# Reading a nanobody interface on a Rap1a immunity protein

The starting design is a 124-residue nanobody that sits against a Rap1a immunity protein domain-containing protein from Nitrosococcus. All structures here are computed, and every effect on binding is predicted from those models rather than measured.

Target sequence: MANHKFKTLTLGLWLYLLLPQIAWSDFQNGNQLLKNCTAKNDIQAKAYCIGYVAAIADVLGVGDREIGGWYACLPSHATQGDVVEIAVNWLKKHPSVRGEGASDIAAHALAKAFPCTPTP

Starting nanobody: QVQLVESGGGLVQTGDSLRLSCAASGRTSSIIIMGWFRQAPGKERELVAAIEWSVGDTYYADFAKGRFTISRDNAKNMLYLRMSSLKPEDTAVYYCAAMERYRNIVPPEEYDYWGQGTQVTVSS

Modelled complex:
């Protein structure tokens, strides 16, 4: 019992460890987001940019949810233009991360601009 | 699910330099900040320096500015602290720490994973 079940259980555990991990990545990365946000004379690309970044900002809100580990506390006066500008400037400043998923990049940029830990 | 192992501590003299290393293993893809803390006898654990893992932006405690340099190697999952112009007041156990969710970089309570610590002793 133990030897046969041990071999079967051990092989089964190894097979679970060897199963392909289902990996999910964002629908766009930082390169694609930057391209859309800086597109000239392309209303559809600009609409994708604004909608994408604004949705990330909506999720972050006032610090009750995180994206990619990042919390941000958006002020009530922040506009869609403000959050797009923050994301674009961040992407321009950090070309080495542009291959990563755009949601984590945008959330990181917003957390940096609007940290939730205000000084007393 | 993340393991941190420090190395490079030891006994040195005032004015010496020392480089600490921290090897991260396990599910390291979730880490967004890494940092070095220190704890002297009878004192609270305090931040020395921290680095944003993806972009490399750094933060330093006031006592560390100009003397200590934090750096990382993403490919090797290594964190470093180069300490120069060491003083007796730098004597402490130095800890490597990692954070998965960022609200505040300073308090030790914000860090999810900790190494065992490495002793640094600076003699007069």
């Amino acid at each position: 019992m133990a030897n046969h079940k041990f071999k079967t259980l051990t092989l089964g555990l190894w097979l679970y460890l060897l199963l392909p991990q289902i990996a999910w990545s964002d629908f766009q990365n930082g390169n694609q987001l930057l391209k859309n946000c800086t597109a000239k004379n392309d209303i559809q690309a600009k609409a994708y940019c604004i909608g994408y970044v604004a949705a990330i900002a909506d999720v972050l809100g006032v610090g009750d949810r995180e994206i990619g580990g990042w919390y941000a506390c958006l002020p009530s006066h922040a506009t869609q233009g403000d959050v797009v500008e923050i994301a674009v400037n961040w992407l321009k400043k950090h070309p080495s991360v542009r291959g990563e998923g755009a949601s984590d990049i945008a959330a990181h940029a917003l957390a940096k601009a609007f940290p939730c830990t205000p000084t007393p | 699910q993340v393991q941190l192992v420090e190395s490079g501590g030891g006994l040195v003299q005032t004015g010496d330099s020392l480089r600490l290393s921290c090897a991260a293993s396990g599910r390291t893809s979730s880490i967004i900040i890494m940092g070095w803390f220190r704890q002297a006898p009878g004192k609270e654990r305090e931040l020395v320096a921290a680095i944003e893992w993806s972009v490399g932006d750094t933060y330093y405690a006031d006592f560390a500015k100009g003397r200590f340099t934090i750096s990382r190697d993403n490919a090797k999952n290594m964190l470093y602290l180069r300490m120069s112009s060491l003083k007796p007041e730098d004597t402490a156990v130095y800890y490597c720490a990692a954070m998965e969710r960022y609200r505040n970089i300073v308090p030790p309570e914000e860090y999810d994973y900790w190494g065992q610590g490495t002793q640094v002793t600076v003699s007069s």

Numbering runs sequentially along each chain, without an antibody scheme. The binder's CDR2 lies across a largely helical surface, where V55 rests on target W90, H94 and H108. Binder E52 hydrogen-bonds to target H108, while binder E52, D57 and Y59 gather around target K112.

The rest of the binder faces target loops. CDR1's I32 and CDR3's Y102 meet target G69 and W70, binder R101 pairs with target E66, and binder R103 and N104 reach target Y71 and T117. Each mutant is built on, and compared with, the best design so far.

## CDR1, CDR3 and the target's loops

In silico, I32W/E100S/R101N/R103W should sharply lower affinity, and the mutant has no reliable docked structure. Binder E100 only grazes target G69, but the other mutations alter real contacts: I32 against target G69 and W70, R101's salt bridge to target E66, and R103's hydrogen bond to target Y71. Tryptophan may be too bulky here, though no single mutation can be blamed.

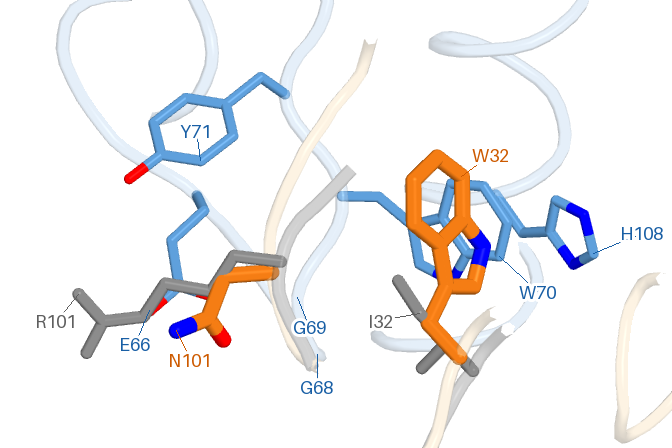
I32W and R101N laid onto the earlier pose near target E66, G69 and W70, with old side chains gray, new ones orange and target residues blue. The close-ups each come from a single predicted structure, whose polar contacts are dashed; the discussion ignores those that don't recur across predictions.

On a computed pass, M99R/N104D/P107E/P108E seems to hurt binding. Binder positions 99, 107 and 108 make no lasting contact before or after, and position 104 still rests on target T117. The changes appear elsewhere: binder R101 loses target E66, and binder R103 trades its hydrogen bond to target Y71 for a salt bridge with target D64. Removing prolines may loosen CDR3.

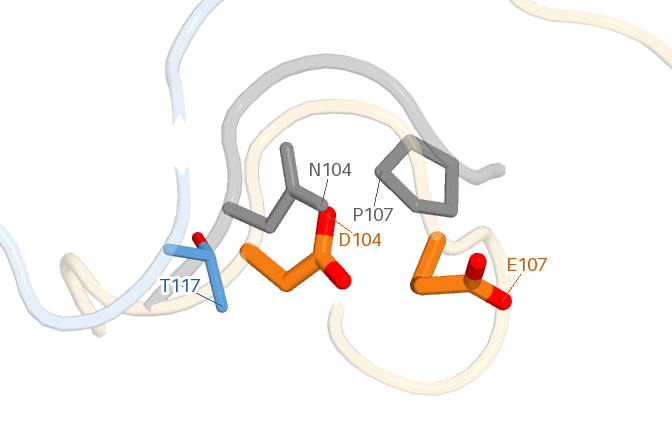
N104D and P107E, shown with target T117.

## CDR2 and the target's helices

When introduced into this binder, S54R/M99K/P107K is predicted to impair binding severely, leaving its placement uncertain. Binder S54 only brushes target V97, E100 and H108, and the other mutated residues have no steady partner. The old contacts do not explain so large a loss.

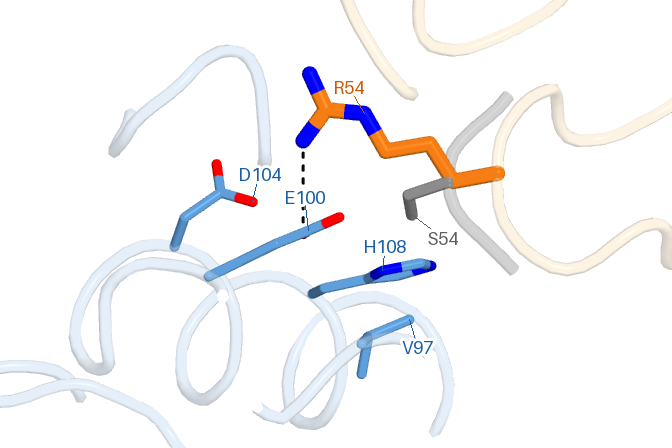
S54R, shown with target V97, E100, D104 and H108.

Assuming the binder acquires I33A/S54K/V55F, the complex is expected to be more stable. Binder K54 forms salt bridges with target E100 and D104, acids that serine could not pair with. Binder F55 spreads across target W70, W90, V97, E100, D104, I105 and H108, suggesting a pocket that valine underfills. Binder A33 gives up a faint touch on target W70.

The mutations share the credit, and the gain comes despite binder R101 losing its salt bridge and R103 its hydrogen bonds. This becomes the best design so far.

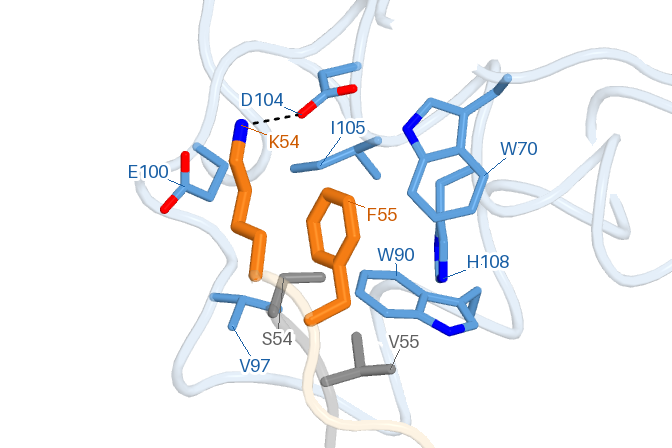
V55F and S54K, shown with target W70, W90, E100, D104 and H108.

With E52Y/K54E/Y102S/N104D, the modelled binder engages the target far less readily and finds no convincing position. The mutations remove the charge that pairs binder E52 with target K112 and put an acid where binder K54 faced target E100 and D104. They also take away binder Y102's ring from target W70 and A111, and alter binder N104, which bonds to the backbone of target C116. Charge repulsion is one plausible contributor.

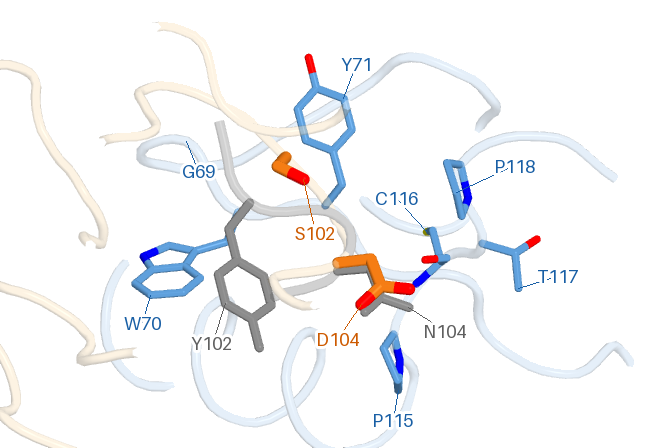
Y102S and N104D laid onto the earlier pose near target W70, Y71, C116 and T117.

## Binder position 55 and its surroundings

The predicted consequence of A33F/F55G/R101S/N104G is greatly weakened binding, with no trustworthy pose. Glycine leaves nothing to fill the pocket that binder F55 occupied. The side chains of binder R101, against target Y71, and N104, beside target C116, also go, so the empty pocket is only a likely part of the explanation.

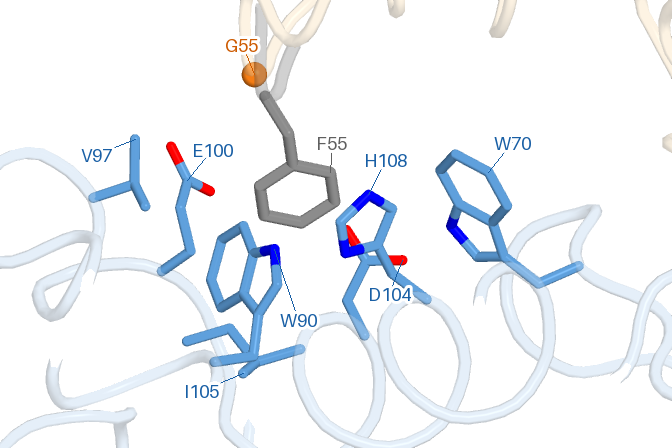
F55G laid onto the earlier pose among target W70, W90, V97, I105 and H108.

In silico, K54R/F55R/N104T/E110N should lower affinity substantially, and the docking is again uncertain. Arginine at binder 55 would bring a charge among target W70, W90, V97 and I105, which probably suit a neutral ring better. Binder 54 keeps its charge but changes shape. Binder N104's bond to target C116 is also at stake, whereas binder E110 hardly reaches target P118.

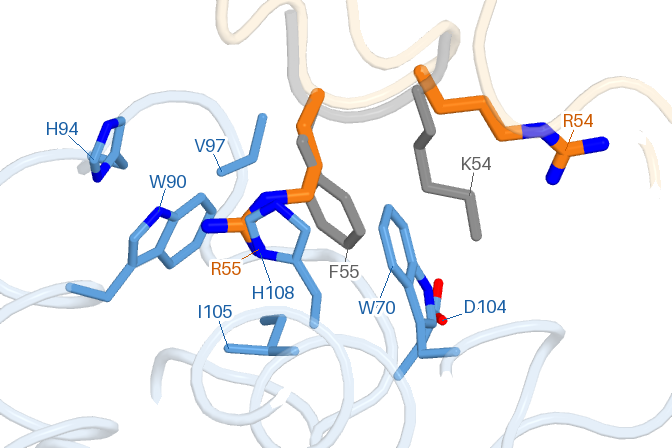
F55R and K54R laid onto the earlier pose near target W70, W90, D104 and H108.

A computed look at K54R/F55V/P107R suggests that it hurts binding badly, with no dependable structure emerging. Valine gives up the ring's broad packing, but the starting design docks with valine there. That casts suspicion on the arginines too, which replace binder K54 beside the target's acids and binder P107 against target P118.

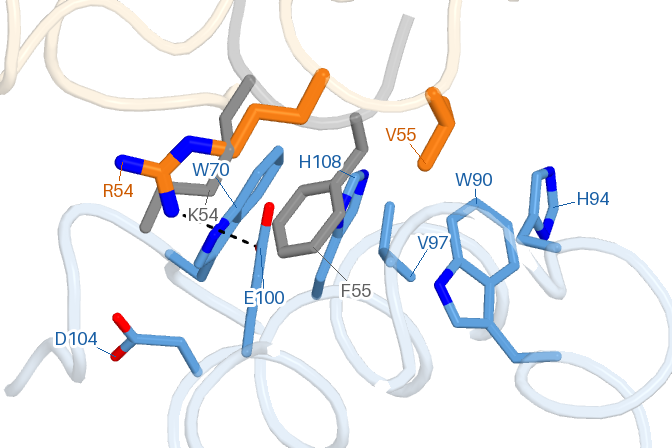
F55V and K54R, shown with target W70, W90, E100, D104 and H108.

Introduced alone, F55Y is predicted to improve binding. The ring stays against target W70, W90, V97, E100, I105 and H108, and the new hydroxyl allows a hydrogen bond to target D104. Binder E52 no longer leans on target W70. This mutation is isolated, so it earns the credit, probably because tyrosine satisfies both the greasy wall and the acid. The mutant becomes the best design so far.

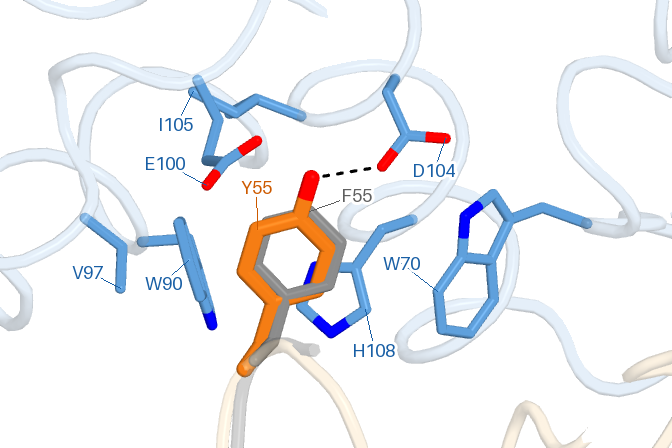
F55Y, shown with target W70, W90, V97, D104, I105 and H108.

## Across the loops and the helical face

If the binder acquires R101E/Y102T/R103L/N104L, the complex is expected to be much less stable, and its arrangement cannot be settled. This stretch follows the target closely: binder R101 and R103 lie on target Y71, R103 pairs with target D64, and Y102 covers target W70 and A111. Binder N104 bonds to the backbone of target T117. The replacements lose positive charge, a ring and polar groups together.

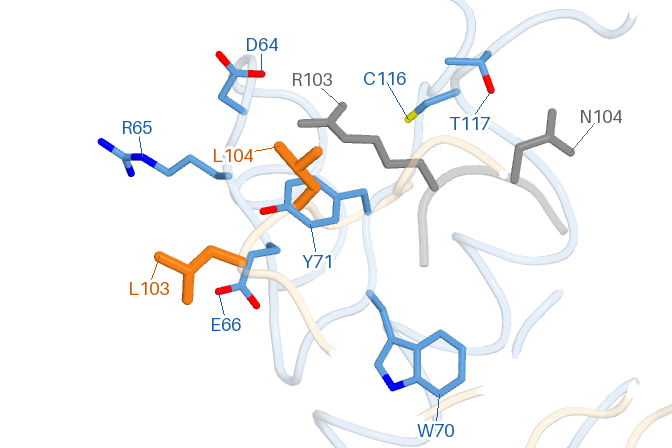
R103L and N104L laid onto the earlier pose near target D64, Y71, C116 and T117.

Carrying I32V/Y55F/N104D, the binder is predicted to bind less readily. Binder V32 keeps isoleucine's contacts with target G69 and W70. Binder F55 stays in the pocket but loses the hydrogen bond to target D104, consistent with the earlier gain from tyrosine. Meanwhile, binder 104 shifts from target P115 and T117 to P118, and binder D57 loses hydrogen bonds to target W90 and H94.

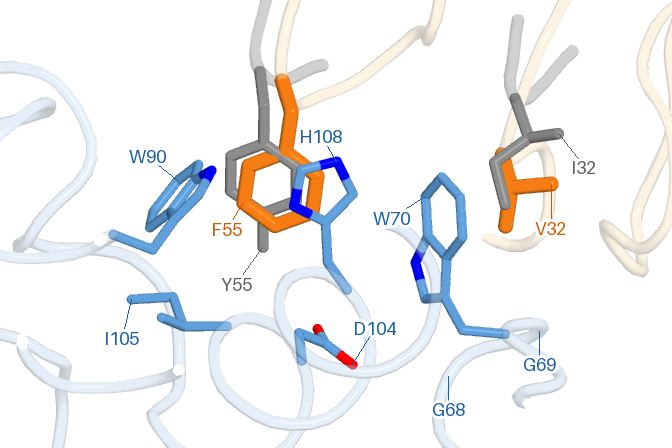
Y55F and I32V, shown with target G69, W70, W90 and D104.

The modelled consequence of I32N/E52S/Y55L/E110Q is much weaker binding, without a credible pose. Leucine is hydrophobic but lacks binder Y55's flat ring and hydroxyl. Serine cannot replace binder E52's salt bridge to target K112, and asparagine makes binder 32 polar beside target W70. Binder E110 has only a marginal contact to lose, with target T117.

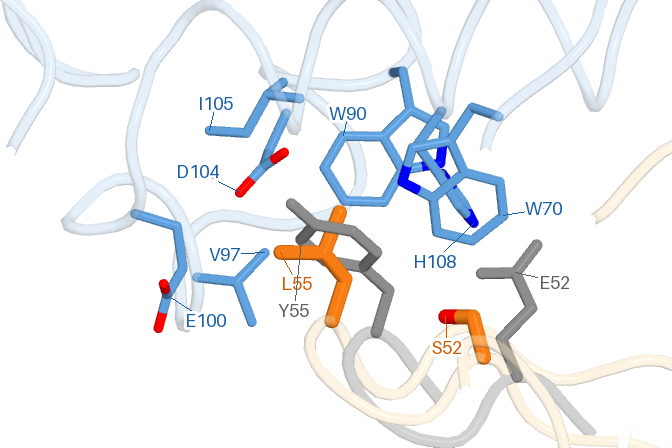
Y55L and E52S, shown with target W70, W90, D104 and H108.

In silico, E52L/Y55N/Y59L should reduce affinity steeply, and the binder's position is unresolved. The leucine side chains cannot make binder E52's and Y59's polar contacts with target H108 and K112. Asparagine at binder 55 can hydrogen-bond, but probably covers too little of the pocket.

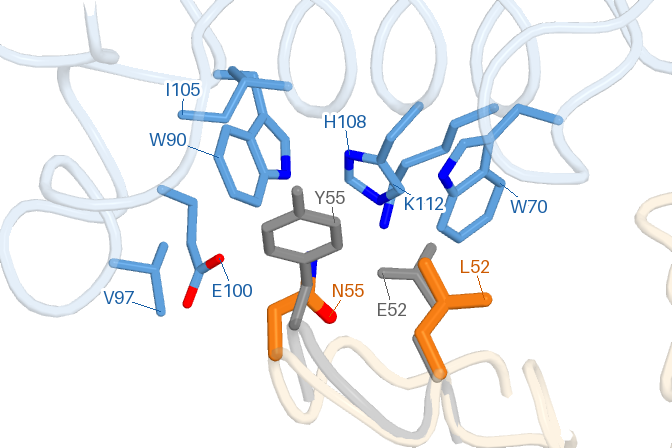
Y55N and E52L laid onto the earlier pose near target W90, H108 and K112.

## CDR3 along target residues 66–71 and 115–118

On a computed pass, Y102S seems to hurt binding. Binder S102 keeps the backbone hydrogen bonds to target G69 and Y71 and still touches target W70, but no longer reaches target A111. Binder Y59 and N104 also lose packing on target K112 and P115, respectively. Since the backbone pairing survives this lone mutation, the ring appears to add support of its own.

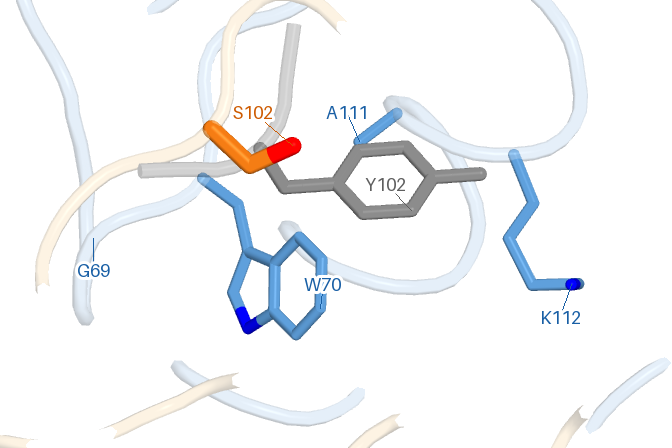
Y102S, shown with target G69, W70, A111 and K112.

When introduced together, Y59R/R101Y/V106D/E110Y are predicted to improve binding. Binder Y101 lies across target E66, G69 and Y71, replacing arginine's contacts with Y71 alone. Binder Y110, where glutamate scarcely made contact, now rests on target T117 and P118 and hydrogen-bonds to the backbone of T117. Nearby, binder R103 gains a hydrogen bond to target Y71, and binder E109 meets target P118.

Binder R59 and D106 lose their predecessors' contacts with target K112 and T119. The tyrosines are thus the likelier source of the gain, although neither is tested alone. All of these mutations are kept.

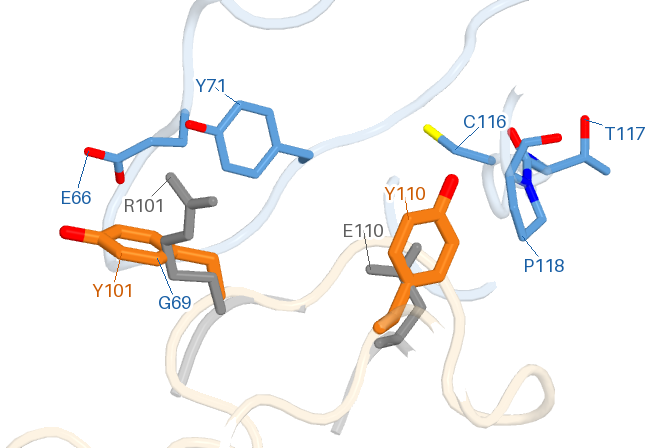
R101Y and E110Y, shown with target E66, G69, Y71, T117 and P118.

## The resulting complex

The best design overall carries I33A/S54K/V55Y/Y59R/R101Y/V106D/E110Y. It is predicted to bind far better than the starting nanobody, and its interface is modelled with confidence.

Final nanobody: QVQLVESGGGLVQTGDSLRLSCAASGRTSSIIAMGWFRQAPGKERELVAAIEWKYGDTRYADFAKGRFTISRDNAKNMLYLRMSSLKPEDTAVYYCAAMEYYRNIDPPEYYDYWGQGTQVTVSS

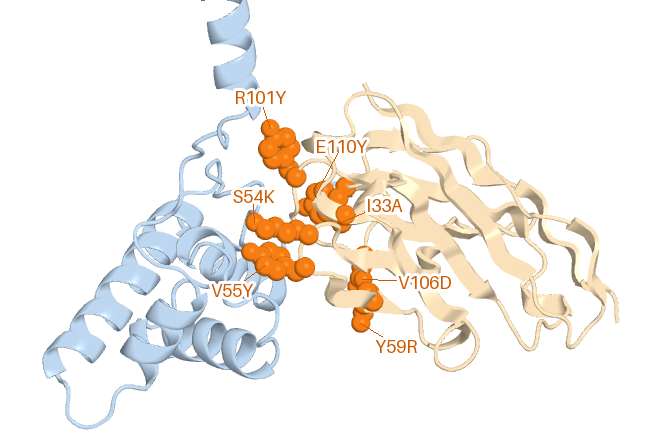
The whole final complex, with the target pale blue, the binder pale orange and side chains that differ from the start as orange spheres.

## What this target wants from a binder

The predictions favor an aromatic ring at binder 55, in the pocket lined by target W70, W90, V97, I105 and H108, with tyrosine preferred for its bond to target D104. Around it, they favor lysine at binder 54 facing target E100 and D104, and acids at binder 52 and 57 facing target K112.

Along the target's loops, the favored design keeps hydrophobic I32 and aromatic Y102 against target W70, with Y102's backbone paired to target G69 and Y71. Binder R103 and N104 hold the backbone of target C116, and tyrosines at binder 101 and 110 cover target Y71 and P118.

The predictions argue against trading binder 102's ring for serine or removing binder 55's hydroxyl. More tentatively, because these changes always come with others, they discourage non-aromatic residues at binder 55, arginine or an acid at 54, loss of the acid at 52, and charges in place of the proline at 107.